User: The target is a STAS/SEC14 domain-containing protein from Pontibacter.

Target sequence: MVLFKSRNFTVDLPDGRQWVCVSCNALPDFKEFKEGLMNALDYVRTGRLNFWLFDLRAIDELKEEEETWLQVQFFPQLMMLGRENYIALVVSEACYERMLQEVGAYGLKSYNSFIIIDTFCHVPEAEAWLRFHQSNPVE

Starting minibinder: SKLFYKYPASLGPEINLLLFLIGAYKQAIKLIEKGEGKDQIETFFEFRDFVAERSADIEKKFKEYVKSQ

Predicted complex (target, then binder):
Amino acid sequence: MVLFKSRNFTVDLPDGRQWVCVSCNALPDFKEFKEGLMNALDYVRTGRLNFWLFDLRAIDELKEEEETWLQVQFFPQLMMLGRENYIALVVSEACYERMLQEVGAYGLKSYNSFIIIDTFCHVPEAEAWLRFHQSNPVE
Amino acid sequence: SKLFYKYPASLGPEINLLLFLIGAYKQAIKLIEKGEGKDQIETFFEFRDFVAERSADIEKKFKEYVKSQ
Repeated sequence: MVLFKSRNFTVDLPDGRQWVCVSCNALPDFKEFKEGLMNALDYVRTGRLNFWLFDLRAIDELKEEEETWLQVQFFPQLMMLGRENYIALVVSEACYERMLQEVGAYGLKSYNSFIIIDTFCHVPEAEAWLRFHQSNPVE
Repeated sequence: SKLFYKYPASLGPEINLLLFLIGAYKQAIKLIEKGEGKDQIETFFEFRDFVAERSADIEKKFKEYVKSQ
């Protein structure tokens, strides 16, 4: 099911998978980025979906304005749903190695009471991590 | 700096939530200075109250632990 699609930015729910997939072919327009993620937030609010895959391999990093909006708007609204949300972030191998060098293996994982993030450089490993947590919820 | 890897697991989930709120305050100030985000500010205040409610629960649990010693 497609929740948003533009030239550079796709937000969908693939058949047979129970996570929202957010993917970029190139840096998305800020308005498109916001619209696609708000569509997804509205969907997961009613559908009780707690799992996300962010495939950023084509861009590796977001712009400052997008990161600010995520921190002030998107993540706050996601956390206010009152349940744990698992986010698998996928970046290129080069980006992954650079992040590992900058912050170490423990620094690639981020979590609080409502958001658990881990970072990968290959989609199959990210998907395995999501399936694991769907079958084995973290206490 | 990347949002997705700011907080190490060693601080625990409750402290990391408070640290997220602190980071969100800093970003909200930037938006105000740019003259943006009137509706973003409303969401931010809702989130602040949401976190503050949960912080009180953590403090309550700690007080109960102290009393049981």

Model: All structures and outcomes here are computed predictions, with no experimental check.

User: What does E46K do in the binder's second helix?

Model: Predicted affinity increases, and this design becomes the current lead. Lys46 rests against target Met80 just as the glutamate does, so that contact doesn't explain the gain. New packing elsewhere may contribute: binder Ala24 meets target Gln71, and binder Gln40 meets target Trp69 and Val72.

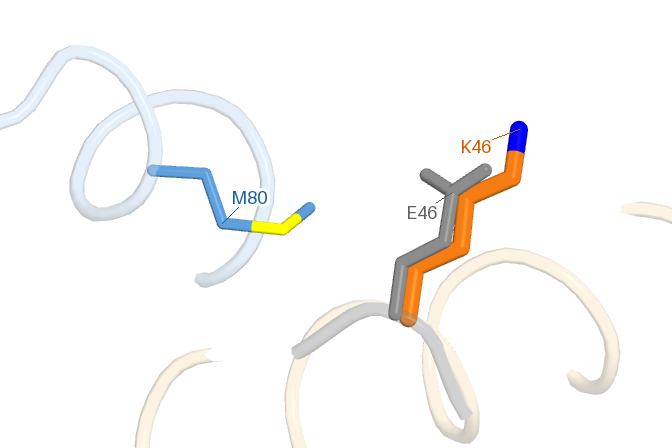
E46K beside target Met80, with the old side chain gray, the new one orange and target residues blue. In every panel, a dashed line is a polar contact in that particular model; the text goes by what most predictions agree on, which may be fewer bonds.

User: How about adding A9I, L17D and A28T?

Model: The design underperforms the current lead in silico. Binder Leu17 lies against target Asn112 and Phe114, whereas aspartate hydrogen-bonds to target Ser113. Position 9 loses its backbone hydrogen bond to target Tyr111, and position 28 stays peripheral. Trading hydrophobic contact for a charge may hurt, though no substitution is isolated.

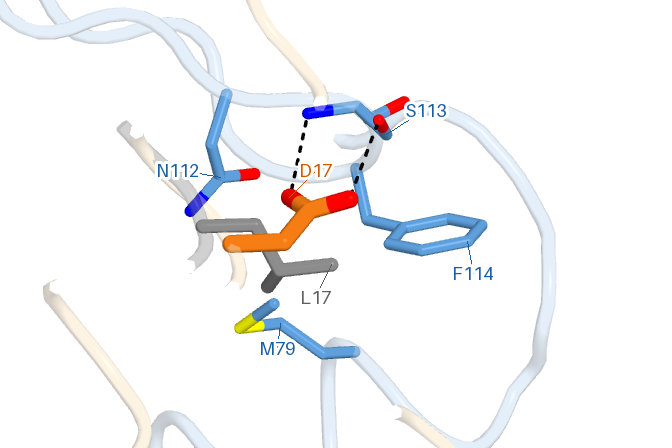
L17D with target Asn112, Ser113 and Phe114.

User: And L3F, N16T and D57E?

Model: Predicted affinity is about the same, so the current lead stays. Binder Phe3 leaves target Gln71 and Phe75 for a patch including Leu56, Leu62 and Leu89, but binder Pro13 loses its hydrogen bonds to target Ser113. Thr16 retains the bond to the target's Tyr111 backbone, and position 57 remains off the interface.

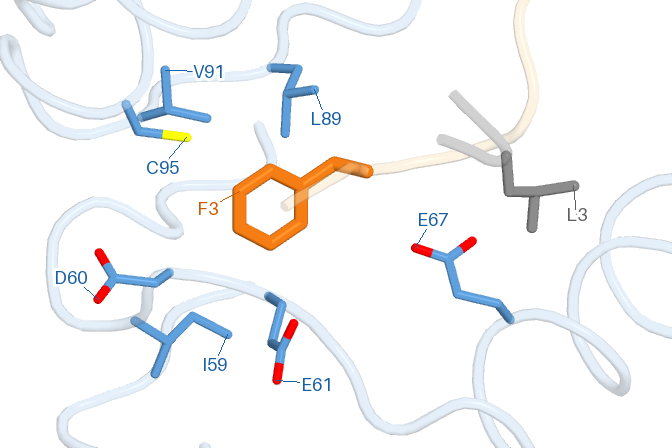
L3F near target Ile59, Leu89 and Val91, with the old binder laid onto the new pose.

User: What about T43I, in the second helix?

Model: The modelled interaction gets weaker, and threonine stays. Both side chains touch target Gln73 and Gln77, but isoleucine cannot make threonine's hydrogen bond to Gln77. Binder Gln40 also loses target Trp69 and Val72. A bulkier, nonpolar group may fit poorly between these glutamines.

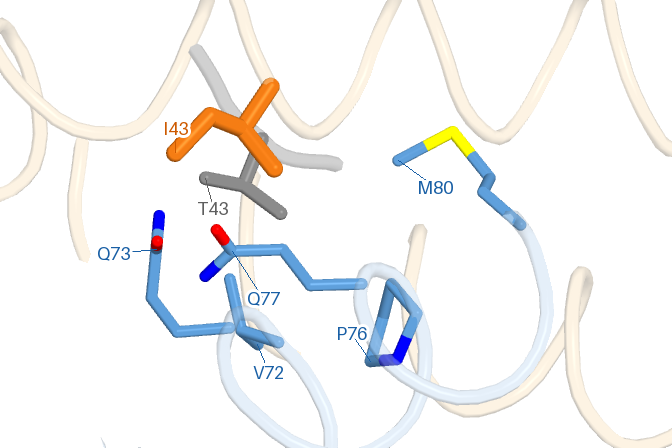
T43I with target Gln73, Pro76 and Gln77.

User: What happens with Y5F, Q27R and D39E?

Model: This design outperforms the current lead in silico, and all three carry forward. Binder Gln27 hydrogen-bonds to target Thr68; arginine keeps that bond and adds a salt bridge to Glu64 and a hydrogen bond to Gln71. Binder Glu39 settles against target Gln73, while position 5 gives up target Met99 and Val103. These contacts alone cannot assign the credit.

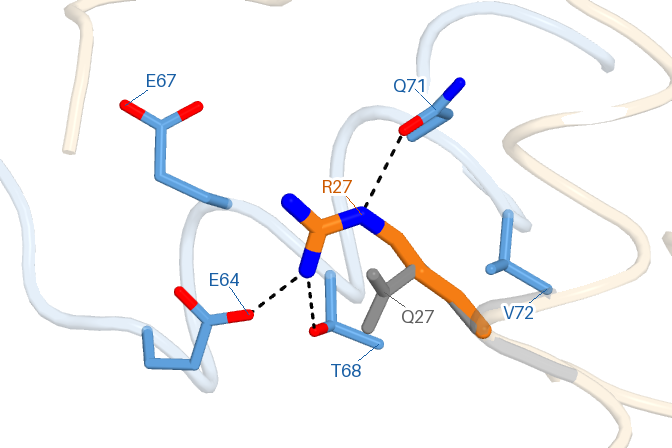
Q27R with target Glu64, Thr68 and Gln71.

User: What if R27Q reverses just that substitution?

Model: Predicted affinity hardly changes, and the current lead keeps Arg27. Glutamine loses the salt bridge but still hydrogen-bonds to target Thr68. Arginine's extra contacts therefore seem dispensable, suggesting that the earlier gain owes something to Y5F, D39E or both.

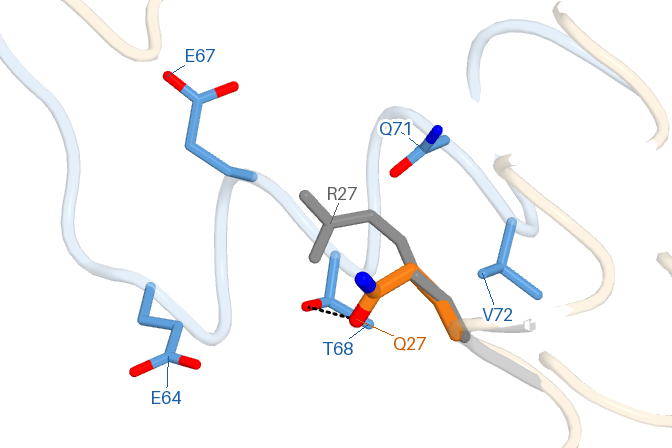
R27Q with target Glu64, Thr68 and Gln71.

User: How does K6Q fare in the binder's opening loop?

Model: It is about as likely to bind, by the model, and is not adopted. Lysine's hydrogen bond to target Thr119 gives way to glancing contacts around Met99 and Ser110, so that bond appears nonessential.

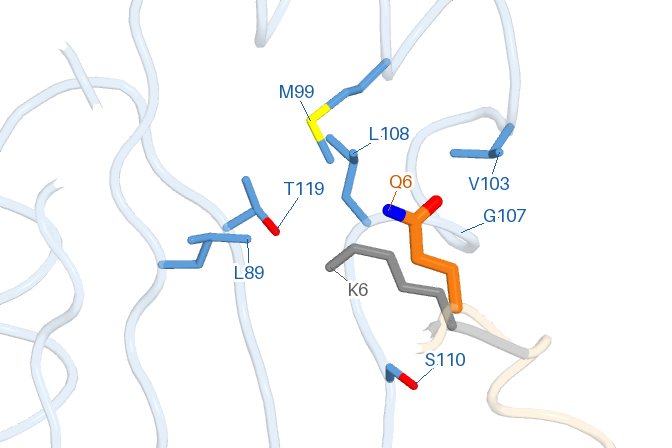
K6Q with target Met99, Ser110 and Thr119.

User: And F20Y, in the first helix?

Model: The modelled interaction holds steady, and Phe20 stays. Tyrosine loses contact with target Phe75 but still lies against Gln71, Pro76 and Met79, and hydrogen-bonds to the Gln71 backbone. The ring probably preserves enough packing on this largely nonpolar surface.

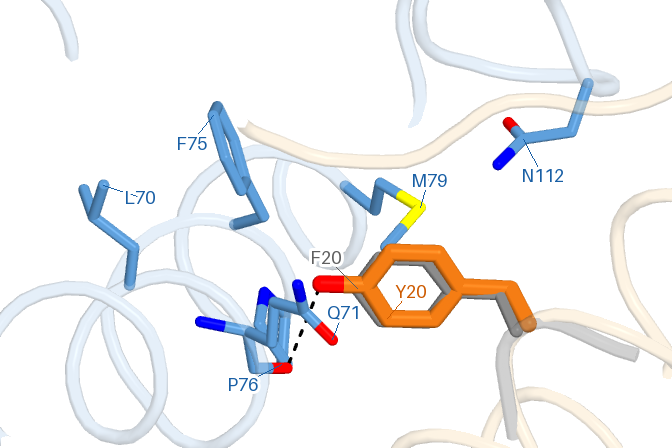
F20Y with target Gln71, Phe75, Pro76 and Met79.

User: What does A24L do, a helical turn along?

Model: Predicted affinity decreases, so alanine remains. Leucine reaches target Val72 and Pro76 instead of Gln71, while binder Arg27 loses its links to target Glu64 and Thr68, and binder Phe20 its backbone bond to target Gln71. The added bulk may shift the helix where it approaches the target closely.

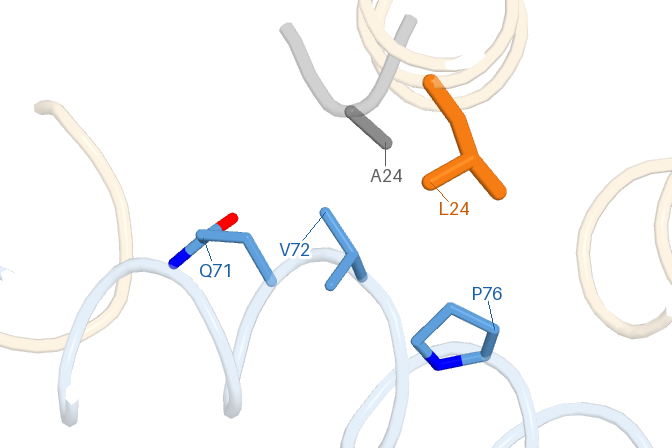
A24L with target Gln71, Val72 and Pro76.

User: How about L3F with N16K and E39Y?

Model: The design matches the current lead in silico without replacing it. Binder Phe3 extends leucine's contacts to target Ile59, Val91 and Cys95, and binder Tyr39 makes a backbone bond to target Gln73. However, binder positions 9, 13 and 16 lose hydrogen bonds to target Tyr111 and Ser113. Gains and losses may cancel.

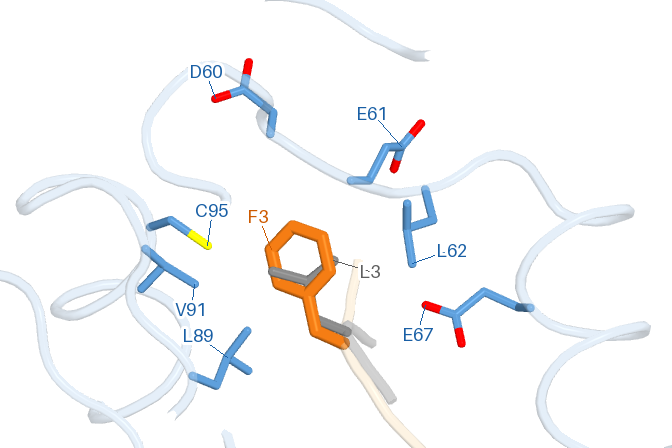
L3F with target Leu62, Leu89, Val91 and Cys95.

User: What about F50W, in the second helix?

Model: Predicted affinity is essentially unchanged, and Phe50 stays. Either ring covers target Met79, Met80 and Phe114, so the larger one seems to fit without finding another partner.

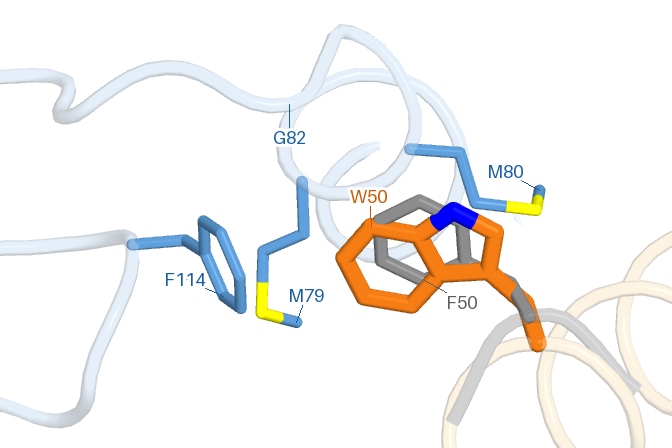
F50W with target Met79, Met80 and Phe114.

User: And S1E, F4I and F20N?

Model: The design is far less likely to bind, by the model. Binder Phe4 nestles among target Phe54, Leu70, Phe75, Leu89 and Ile117, whereas isoleucine only grazes that area. Asn20 likewise loses the ring's packing against target Phe75, Pro76 and Met79. Position 1 has little contact either way. Removing both aromatic anchors is the likely cause, though their shares cannot be separated.

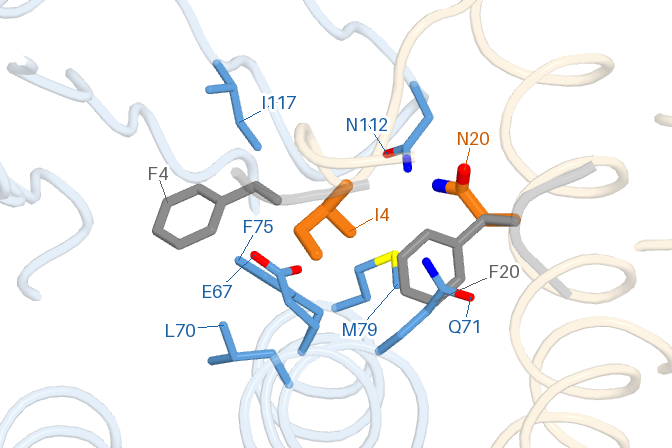
F4I and F20N with target Leu70, Phe75, Met79 and Ile117.

User: What comes of G12F, A24Q and T43S?

Model: The modelled interaction gets much weaker. Binder Phe12 finds no stable partner, and Ser43 loses threonine's snug contact with target Gln73 and Gln77. Binder Gln24 hydrogen-bonds to the target's Gln71 backbone, but binder Ala9, Pro13 and Phe20 lose backbone bonds. Crowding at 24 and lost packing at 43 may both contribute.

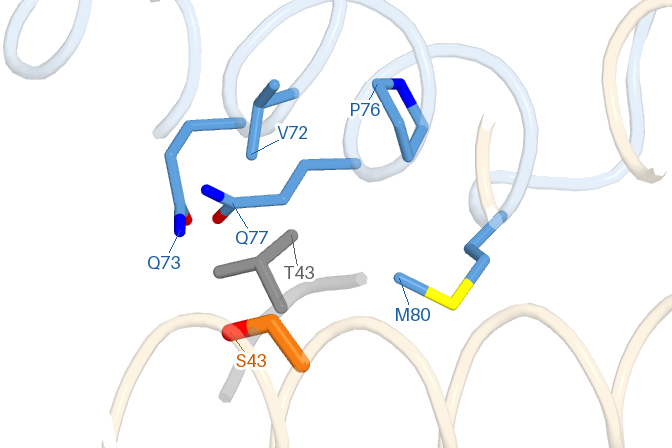
T43S with target Gln73, Pro76 and Gln77.

User: How do F4D, F44L and R54Q fare?

Model: Predicted affinity decreases sharply. Binder Asp4 abandons the hydrophobic pocket and merely brushes target Gln71, plausibly because burying a charge is costly. Binder Leu44 gains contact with target Val72 and Pro76, and binder Gln54 with target Phe114, without rescuing the design.

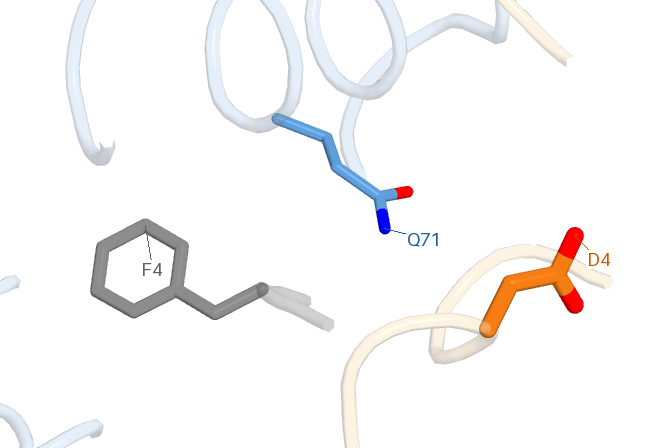
F4D near target Gln71, with the old binder laid onto the new pose.

User: What about Y7F, F20W and R54V?

Model: This design is level with the current lead in silico and is not kept. Binder Trp20 retains target Gln71, Phe75 and Met79, again suggesting that different rings can serve. Binder Phe7 loses tyrosine's hydrogen bond to target Asn112 and touches Ser110, while binder Val54 leans on target Phe114.

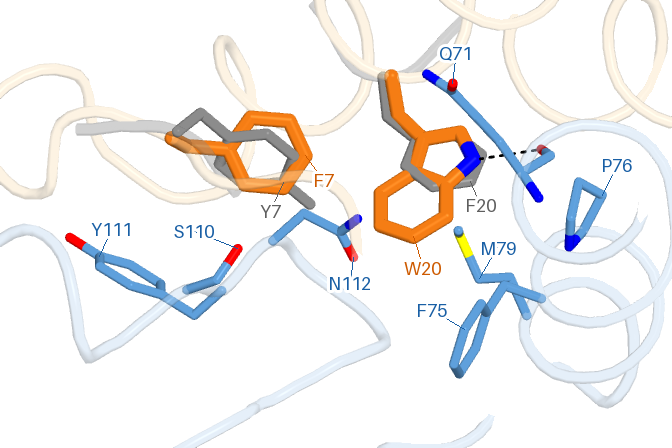
F20W and Y7F with target Phe75, Met79, Ser110 and Asn112.

User: And S1Y, F4R and T43N?

Model: By the model, this design is less likely to bind. Binder Arg4 makes no lasting contact, leaving phenylalanine's pocket. That loss probably outweighs binder Tyr1's new packing around target Val91 and Cys95, and binder Asn43's hydrogen bonds to target Val72 and Gln77.

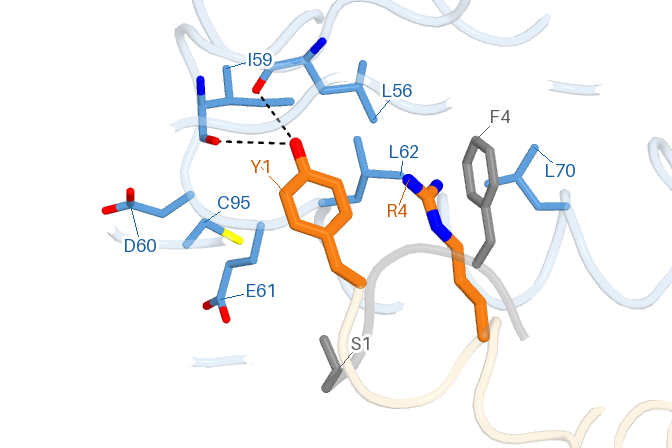
F4R and S1Y with target Asp60, Glu61, Leu70 and Cys95.

User: What does F20Q do alone?

Model: It underperforms in silico, so the current lead stands. Glutamine hydrogen-bonds to target Gln71 and touches Met79, but loses Phe75 and Pro76. Since tyrosine and tryptophan are tolerated, a broad aromatic face appears to be what matters.

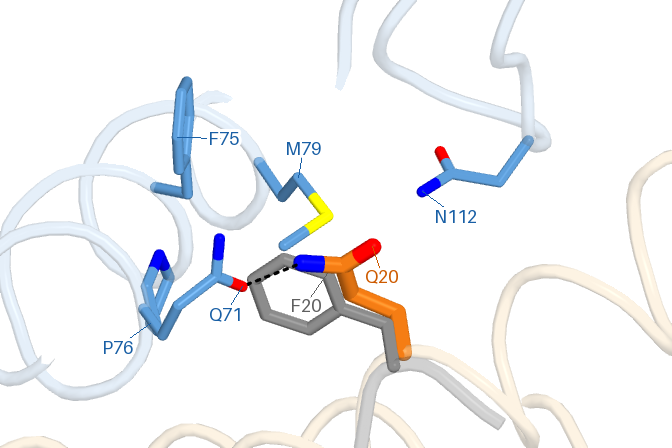
F20Q with target Gln71, Phe75, Pro76 and Met79.

User: How about I15K, in the first helix?

Model: The modelled interaction gets stronger, making this the current lead. Neither side chain has a steady target contact, so the effect seems indirect. The nearby loop changes partners: binder Tyr7 and Ala9 gain backbone hydrogen bonds to target Ser110 and Lys109, while binder Ala9 and Pro13 lose theirs to target Tyr111 and Ser113. Lysine may suit an exposed position better, but the contacts don't establish why.

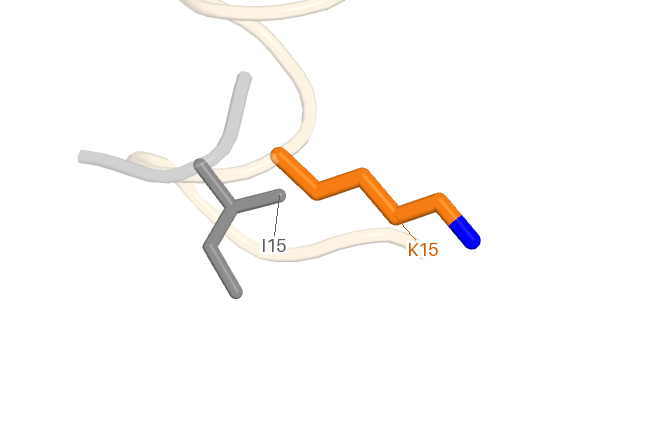
I15K, with no target residue close enough to draw.

User: And L3F alone on this design?

Model: Predicted affinity stays about the same, and Leu3 remains. Leucine only skims target Leu56, Leu62 and Val91, whereas phenylalanine presses against them and their neighbours. Binder Asn16 loses a hydrogen bond to target Asn112. More contact here brings no net benefit.

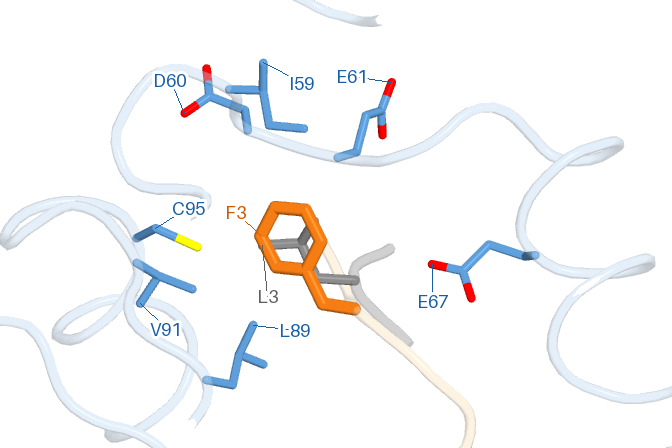
L3F with target Ile59, Leu89, Val91 and Cys95.

User: Which design is best overall, and what does this target want?

Model: The design carrying Y5F, I15K, Q27R, D39E and E46K is best, far outperforming the start in silico, with a confidently predicted interface.

Final sequence: SKLFFKYPASLGPEKNLLLFLIGAYKRAIKLIEKGEGKEQIETFFKFRDFVAERSADIEKKFKEYVKSQ

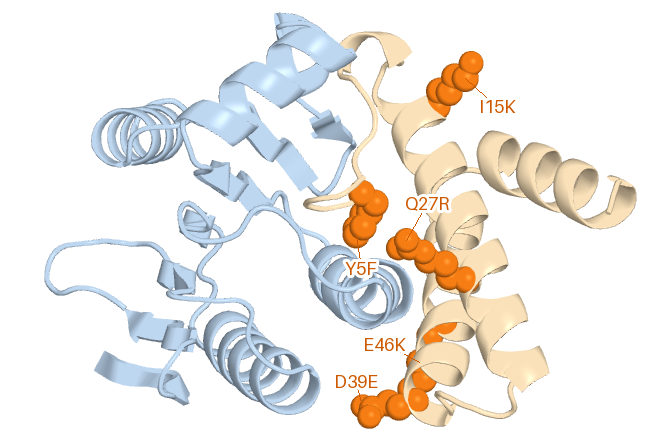
The final complex, with the target pale blue, the binder pale orange and side chains that differ from the start as orange spheres.

The predictions favor aromatic anchors at binder positions 4 and 20: phenylalanine in the pocket lined by target Phe54, Leu70, Phe75 and Leu89, and a ring beside target Gln71 and Met79. Binder Phe47 and Phe50 extend this hydrophobic cover over target Met79 and Met80; position 50 tolerates tryptophan, while 47 is untested.

Around that core, they favor a small Ala24, Thr43 against target Gln73 and Gln77, and probably a hydrophobic Leu17 beside target Phe114. The binder's opening loop and Asn16 hydrogen-bond along target Lys109 to Asn112. Lysine suits binder positions 15 and 46, and either arginine or glutamine serves at 27.

They disfavor polar, nonaromatic residues at binder position 20, bulk at 24, isoleucine at 43 and, judging from combined substitutions, a charged or smaller side chain at 4.